Interviewer: How does a binder cover a helical surface where leucines and tyrosines lie among glutamates and lysines, burying the greasy side chains without stranding the charges? That is the problem at this site on the ParE toxin of Flavobacterium nitrogenifigens.

The target sequence is: MNYKIIVSPIALTNIEEALEYYILKVSKKVALDFLNDYKKVYKALQINPFYQFHDTNYRYLPFKKFPYVAFFIVDELSKTVFLNAIFHTSQNPEKYPVR

The starting nanobody is: QVQLQESGGGLVQAGGSLTLSCAVSGLTSKLGAVGWFRQAPGKEREFVAAITWSDDSTYYTDSVKGRFTISRDNAKNTVFLQMNSLKPEDTAVYYCAASRVFIEDFEFDPIFFAYWGQGTQVTVSS

Structure prediction before any mutation:
């Protein structure tokens, strides 16, 4: 059975800001490529979310083509992944959500 | 930042019609598209129809073309789904959804829609 993905308000904002950046600064085609990279991360989390821990509570999964990292928590009891944030790799790790 | 509220669901006989409404509120100036998805029991959420916010272009999944019409009331920020010639296989929870980015070259995957309503049940009896 696949895991259910719940995307936080913070993560939704992160995605939207990345899309706006690529649309405005690069092209709609590159923004679409970012969405495809996100879709691959999303699908990977649904199938097997047990990726490496960043700290005690949060796991992480880097995007393949774009310089972004997904941070999430896995609840095995409910078969749910809580996708908490998607940050650019140059961002200060201390600004990552802690919950 | 964007809230969506569906209405208009209910029980209808096969061959009948229903109109679903989606009230769109909040920060609507940056929307790319608003659309409808549906989820039947035991199935994944699937795309039904969408309307673009910039020019009101409309898009439909093949199984509803010619039967369903998506439209929009510019004055009330309301999106409508007129469903005609309903079939039992149209039975599902219907969700209004919105995205800030709309790219027509892709299948309308629900993961690209950031904002969702709570859903409204449509039941088509045979």

Designer: The nanobody meets it with its CDR3 loop. Numbering runs sequentially along each chain, not by an antibody scheme. Positions 100 to 115 are in the binder's CDR3, and lower numbers are the target's unless stated otherwise. Every structure and every effect on binding here is computed, not measured.

Interviewer: The first candidate is V101I+D105E. Binder Val101 rests on target Leu19, while Asp105 has no lasting partner. I'm curious whether this leaves the target bound more firmly than the starting design does.

Designer: Yes, more firmly, by prediction, and both edits carry forward. Ile101 meets Ile15, while Glu105 pairs with Lys28 and touches Leu32. Arg100 adds contact with Leu12 and a hydrogen bond to Thr13. Longer side chains may bridge the gap better, though neither edit can be credited alone.

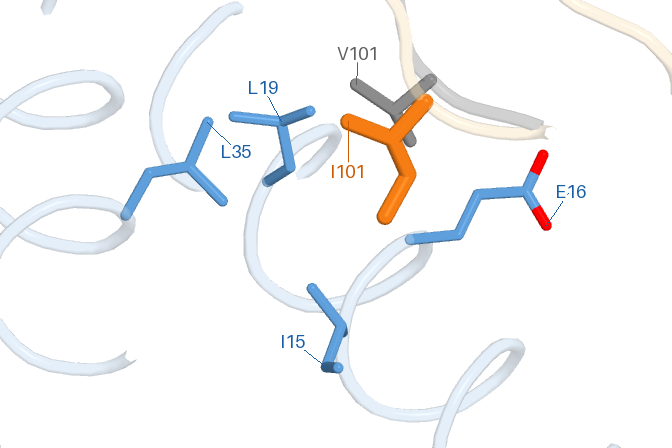
V101I near target Ile15, Glu16, Leu19 and Leu35, with the old side chain overlaid in gray, the new one in orange and target residues in blue. The close-ups each come from a single predicted structure, whose polar contacts are dashed; the text counts only contacts that most of the models share.

Interviewer: Ile103 now lies against Leu19 and Leu32, and Ala114 against Leu12. Could I103L+A114G give the binder a tighter hold?

Designer: Yes, a tighter predicted hold, making this the best design so far. Leu103 sits against Ile23 and Lys28, and Gly114 only grazes Leu12. Ile101 trades Ile15 for Glu20, Tyr115 hydrogen-bonds to Glu16, and Arg100 gives up its recent gains. The benefit may come from the loop settling differently.

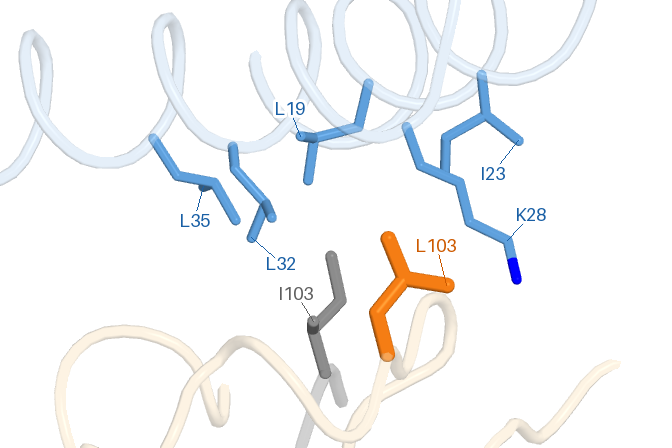
I103L among target Leu19, Ile23, Lys28, Leu32 and Leu35.

Interviewer: In that design Glu105 leans on Leu32, and Gly114 hardly reaches Leu12. Would E105D+G114H be a step backward?

Designer: Yes, predicted binding worsens. His114 reaches Val7 and Leu12, but the shorter Asp105 only skims Lys28 and Leu32, and Tyr115 loses both Leu12 and its hydrogen bond to Glu16. Histidine may gain its place at its neighbour's expense.

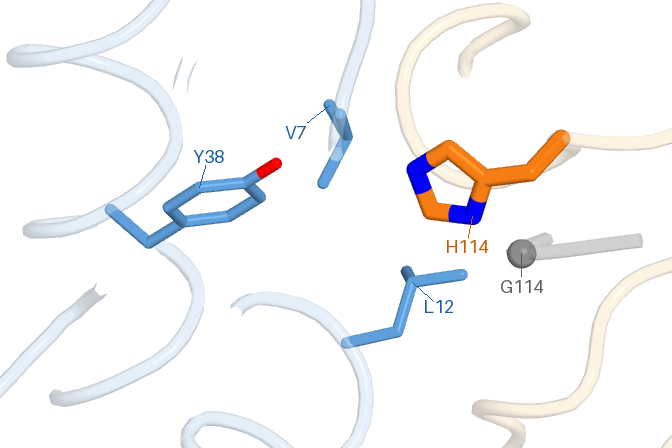
G114H beside target Val7, Leu12 and Tyr38.

Interviewer: Ile101 touches Glu16, Leu19 and Glu20, and Ile111 nestles among Tyr38, Lys39 and Tyr42. Should I101Y+I111Y be avoided?

Designer: Yes, computed binding drops sharply. No reliable pose emerges, so the new contacts are unknown. One or both sites may lack room for an aromatic ring.

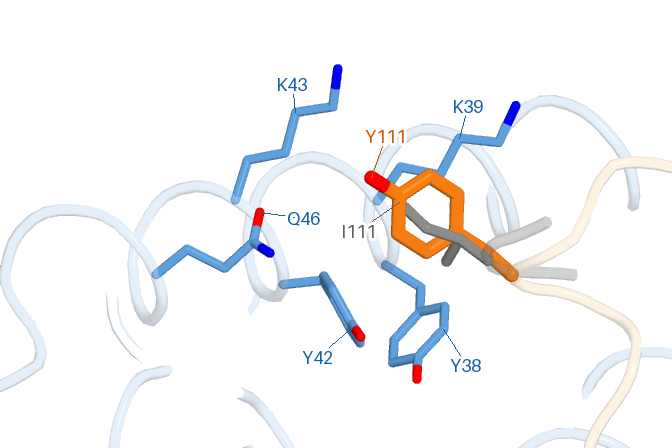
I111Y with target Tyr38, Lys39, Tyr42, Lys43 and Gln46.

Interviewer: I101R+G114V replaces that same Ile101, along with the glycine near Leu12. Does it weaken or strengthen the grip?

Designer: It weakens the modelled grip greatly. Arg101 forms salt bridges with Glu16 and Glu20, and Val114 meets Leu12, but the binder shifts. Packing is lost between Arg100 and Glu16, Leu103 and Lys28, and Ile111 and Lys39. The new charge pairs apparently fail to repay that disruption.

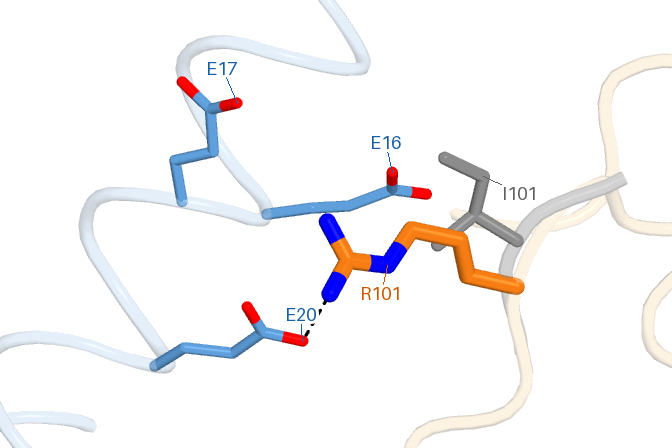
I101R near target Glu16, Glu17 and Glu20, with the old binder laid onto the new pose.

Interviewer: I101R+L103Y changes the isoleucine over Leu19 and the leucine against Ile23 and Lys28. Is the target bound more firmly than by the best design so far?

Designer: No, far less firmly in the prediction, with no trustworthy pose. Arginine at 101 is common to both of these large losses, which makes it suspect, although the bulkier Tyr103 could also contribute.

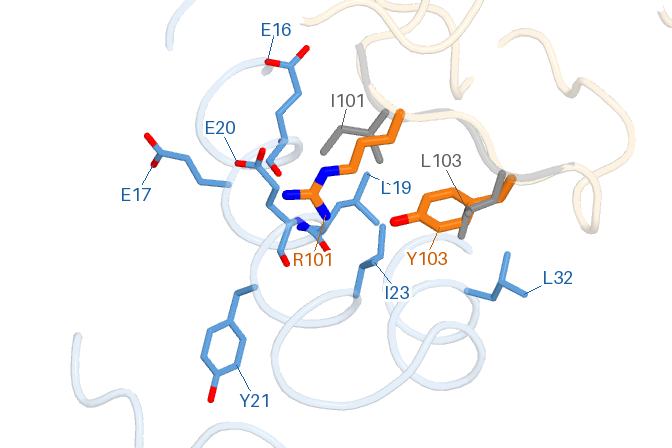
I101R+L103Y laid onto the earlier pose, near target Glu16, Leu19, Glu20, Ile23 and Leu32.

Interviewer: Arg100 makes a salt bridge with Glu16, and Asp109 makes one with Lys39. Could R100L+D109L tighten the hold?

Designer: No, a much looser hold is expected, and the binder's placement is uncertain. Leucine can form neither bridge, so it plausibly leaves target charges without partners.

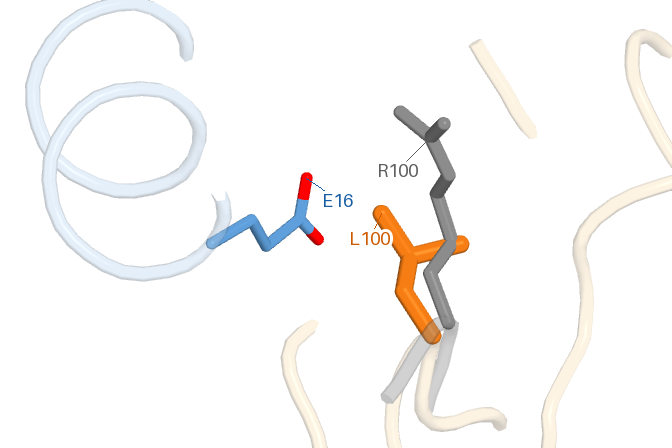
R100L laid onto the earlier pose beside target Glu16.

Interviewer: Phe106 covers Leu32 and Leu35, and Arg100 lies along its partner Glu16. Would R100Y+F106Y be a step backward?

Designer: Yes, modelled binding worsens. Tyr100 still touches Glu16 but has no charge to pair with it, and Tyr106 keeps Leu32 while losing Leu35. Either the missing bridge or a hydroxyl near the leucines could be responsible.

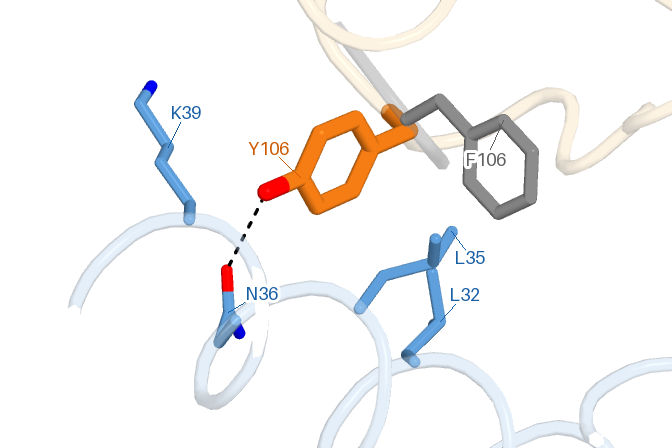
F106Y with target Leu32, Leu35, Asn36 and Lys39.

Interviewer: R100I+I111L alters the arginine paired with Glu16 and the isoleucine among Tyr38, Lys39 and Tyr42. Should it be avoided?

Designer: Yes, predicted binding drops steeply, leaving no dependable pose to inspect. Each candidate lacking Arg100 has lost ground, which suggests its charge matters, although a second edit always accompanies it.

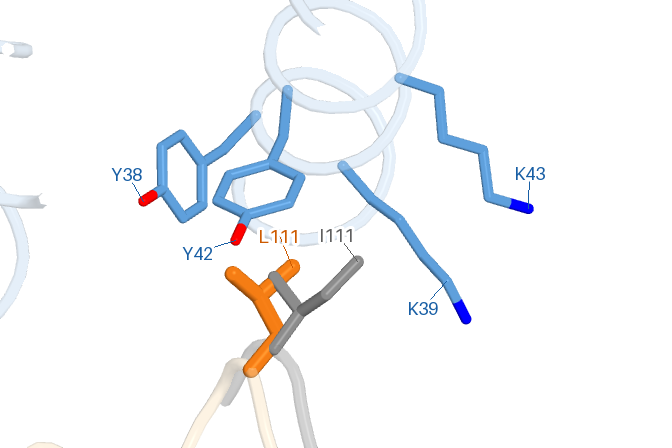
I111L among target Tyr38, Lys39, Tyr42 and Lys43.

Interviewer: Phe106 rests on Leu32 and Leu35, whereas Phe113 makes no consistent contact. Could you advise whether F106K+F113Y weakens or strengthens the grip?

Designer: It weakens the computed grip. Neither Lys106 nor Tyr113 settles against the target. The likely cost is taking a hydrophobic ring off the two leucines.

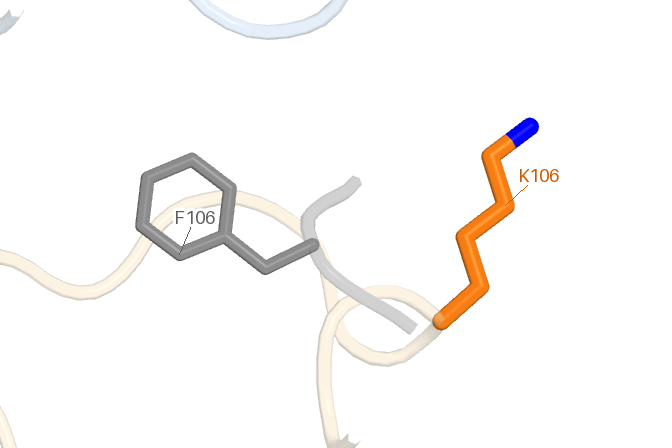
F106K with the old binder laid onto the new pose and no target residue close enough to draw.

Interviewer: Asp109 pairs with Lys39, and Phe112 lies across Leu35 and Lys39. I wonder whether D109A+F112R leaves the target bound more firmly.

Designer: No, much less firmly, the model predicts, and it offers no secure pose. Removing an acid while adding a positive charge near Lys39 could turn attraction into repulsion.

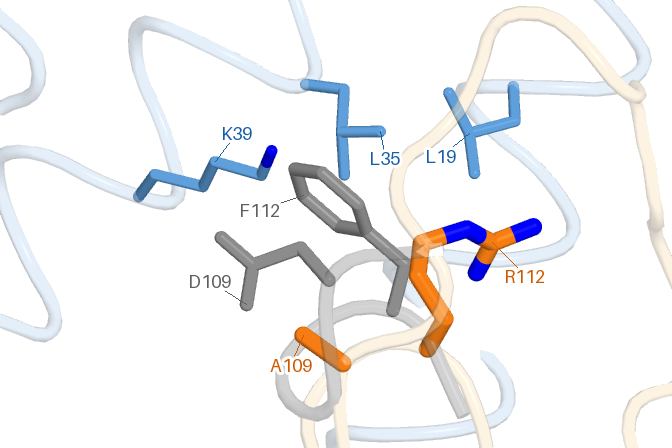
D109A+F112R with target Leu19, Leu35 and Lys39.

Interviewer: I111L+F112R changes that phenylalanine and the isoleucine beside Tyr38 and Tyr42, keeping Asp109. Could it give a tighter hold?

Designer: No, the predicted hold is far looser. Leu111 retains Lys39 and Tyr42 but loses Tyr38, Arg112 touches only Leu35, and Tyr115 lets go of Leu12 and Glu16. Repulsion from Lys39 is again plausible, and leucine's different branching may also fit poorly.

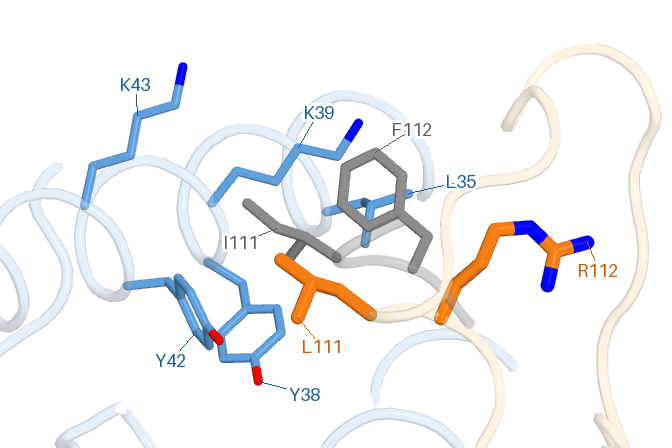
I111L+F112R beside target Leu35, Tyr38, Lys39, Tyr42 and Lys43.

Interviewer: Tyr115 touches Leu12 and hydrogen-bonds to Glu16, while Ile101 spans Glu16, Leu19 and Glu20. Would I101V+Y115R set the binder back?

Designer: Yes, computed binding worsens. Yet Val101 keeps the same partners, Arg115 touches Leu12 and forms a salt bridge with Glu16, and Arg100 gains one with Glu20. The contacts don't explain this result.

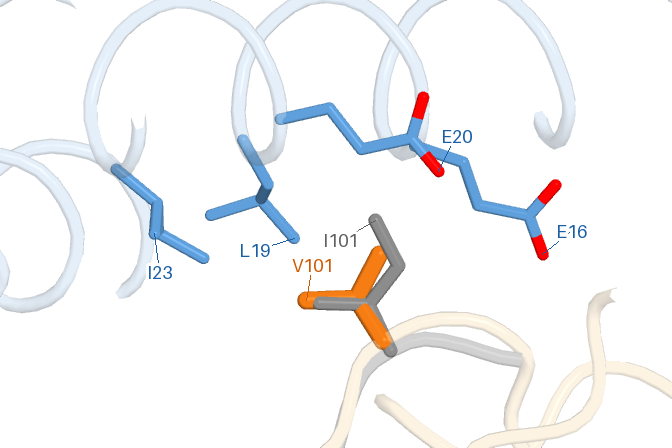
I101V near target Glu16, Leu19, Glu20 and Ile23.

Interviewer: I111G+Y115P replaces the isoleucine against Tyr38, Lys39 and Tyr42, and the tyrosine at Leu12 and Glu16. Should it be avoided?

Designer: Yes, expected binding falls a long way, and the pose is unresolved. Glycine has no side chain to bury, while proline lacks tyrosine's hydroxyl and constrains the backbone, so both patches may suffer.

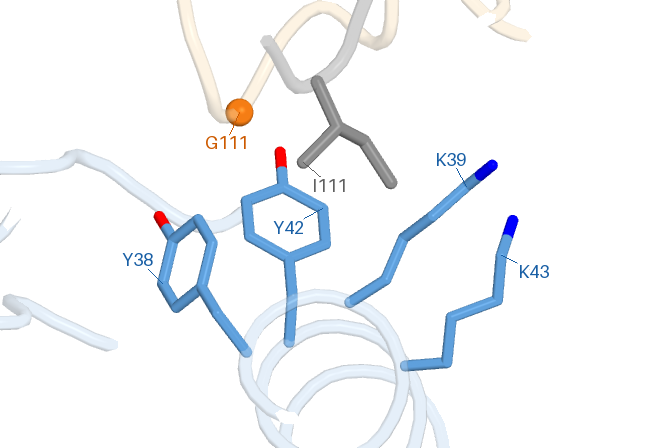
I111G with target Tyr38, Lys39, Tyr42 and Lys43.

Interviewer: The binder's Thr28, in CDR1, has no regular target contact, and Phe112 lies across Leu35 and Lys39. Does T28I+F112E weaken or strengthen the grip?

Designer: It strengthens the predicted grip, and this becomes the best design so far. Glu112 lies against Lys39 and forms a salt bridge with it, and Glu107 takes over from Asp109 in pairing with that lysine. Arg100 gains Glu20 and Ile111 gains Lys43, though Ile101 loses Glu16 and Phe106 loses Leu32. Charge matching seems the likeliest reason. The binder's Ile28 stays off the target, but an indirect contribution remains possible.

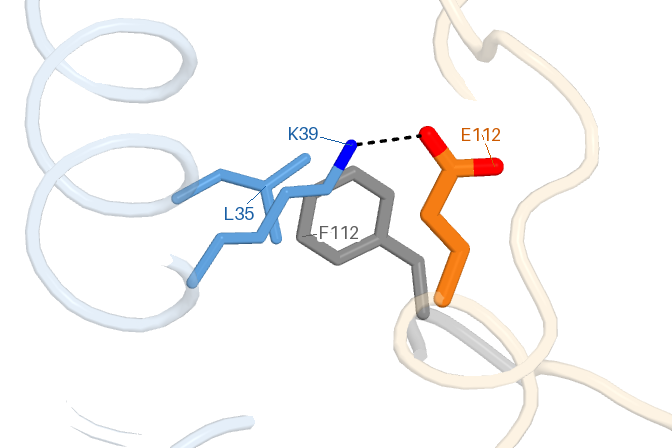
F112E beside target Leu35 and Lys39.

Interviewer: Now Phe106 rests on Leu35, and Glu112 pairs with Lys39. Does F106K+E112F leave the target bound more firmly than the best design so far does?

Designer: No, far less firmly, by computation. Lys106 touches Leu32, Phe112 returns to Leu35 and Lys39, and Asp109 regains its bridge, while Arg100 loses Glu20. Giving up the ring at 106 and the acid at 112 may both be costly.

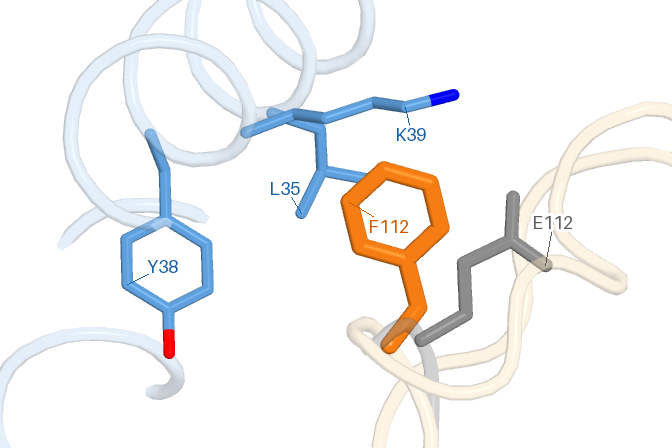
E112F with target Leu35, Tyr38 and Lys39.

Interviewer: F106K+F108Y keeps Glu112, replacing the ring on Leu35 and a phenylalanine with no stable target partner. Could it tighten the hold?

Designer: No, the modelled hold is much looser. Neither new side chain engages the target steadily, Glu107 loses its bridge to Lys39, and Tyr115 no longer lies against Glu16. Lys106 accompanies a loss with each of its different partner edits, which points to the value of Phe106.

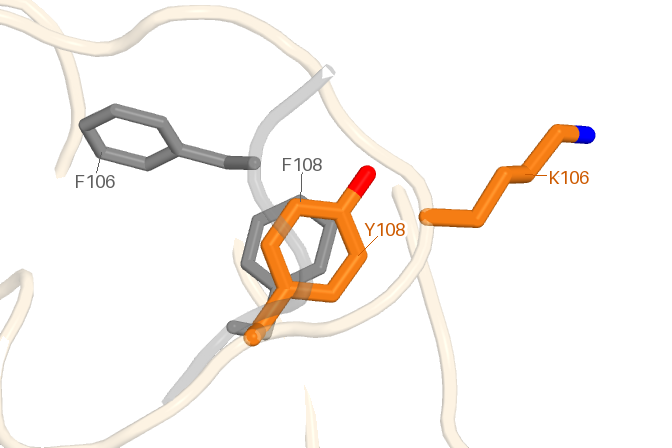
F106K+F108Y with the old binder laid onto the new pose and no target residue close enough to draw.

Interviewer: Which design comes out best overall?

Designer: The one carrying T28I+V101I+I103L+D105E+F112E+A114G. It is predicted to bind far better than the start, and its interface is modelled with confidence.

Its sequence is: QVQLQESGGGLVQAGGSLTLSCAVSGLISKLGAVGWFRQAPGKEREFVAAITWSDDSTYYTDSVKGRFTISRDNAKNTVFLQMNSLKPEDTAVYYCAASRIFLEEFEFDPIEFGYWGQGTQVTVSS

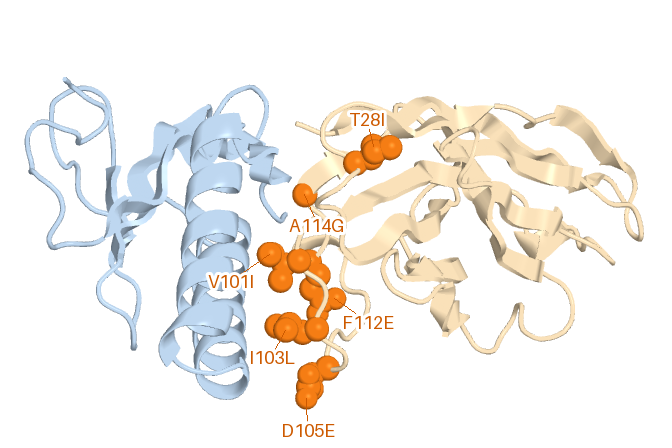
The whole final complex, with the target pale blue, the binder pale orange and side chains that differ from the start as orange spheres.

Interviewer: What does this target want from a binder?

Designer: The predictions favor a CDR3 with hydrophobic packing flanked by matching charges. For packing, they favor medium aliphatic side chains: Ile101 on target Leu19 and Glu20, Leu103 on Ile23, Lys28 and Leu32, and Ile111 among Tyr38, Lys39, Tyr42 and Lys43. Phe106 supplies a ring for Leu35, and Glu105 has the length to reach Leu32. Tyr115, next to a small Gly114, covers Leu12 and hydrogen-bonds to Glu16. For charge, they favor Arg100 facing Glu16 and Glu20, and Glu107 and Glu112 facing Lys39.

They disfavor an uncharged residue at 100, a positive one at 106 or 112, arginine or tyrosine at 101, and reshaping Ile111. Because the edits come in pairs, these individual preferences are inferences. Even an added salt bridge can accompany weaker predicted binding, so judge each edit by how the whole loop sits.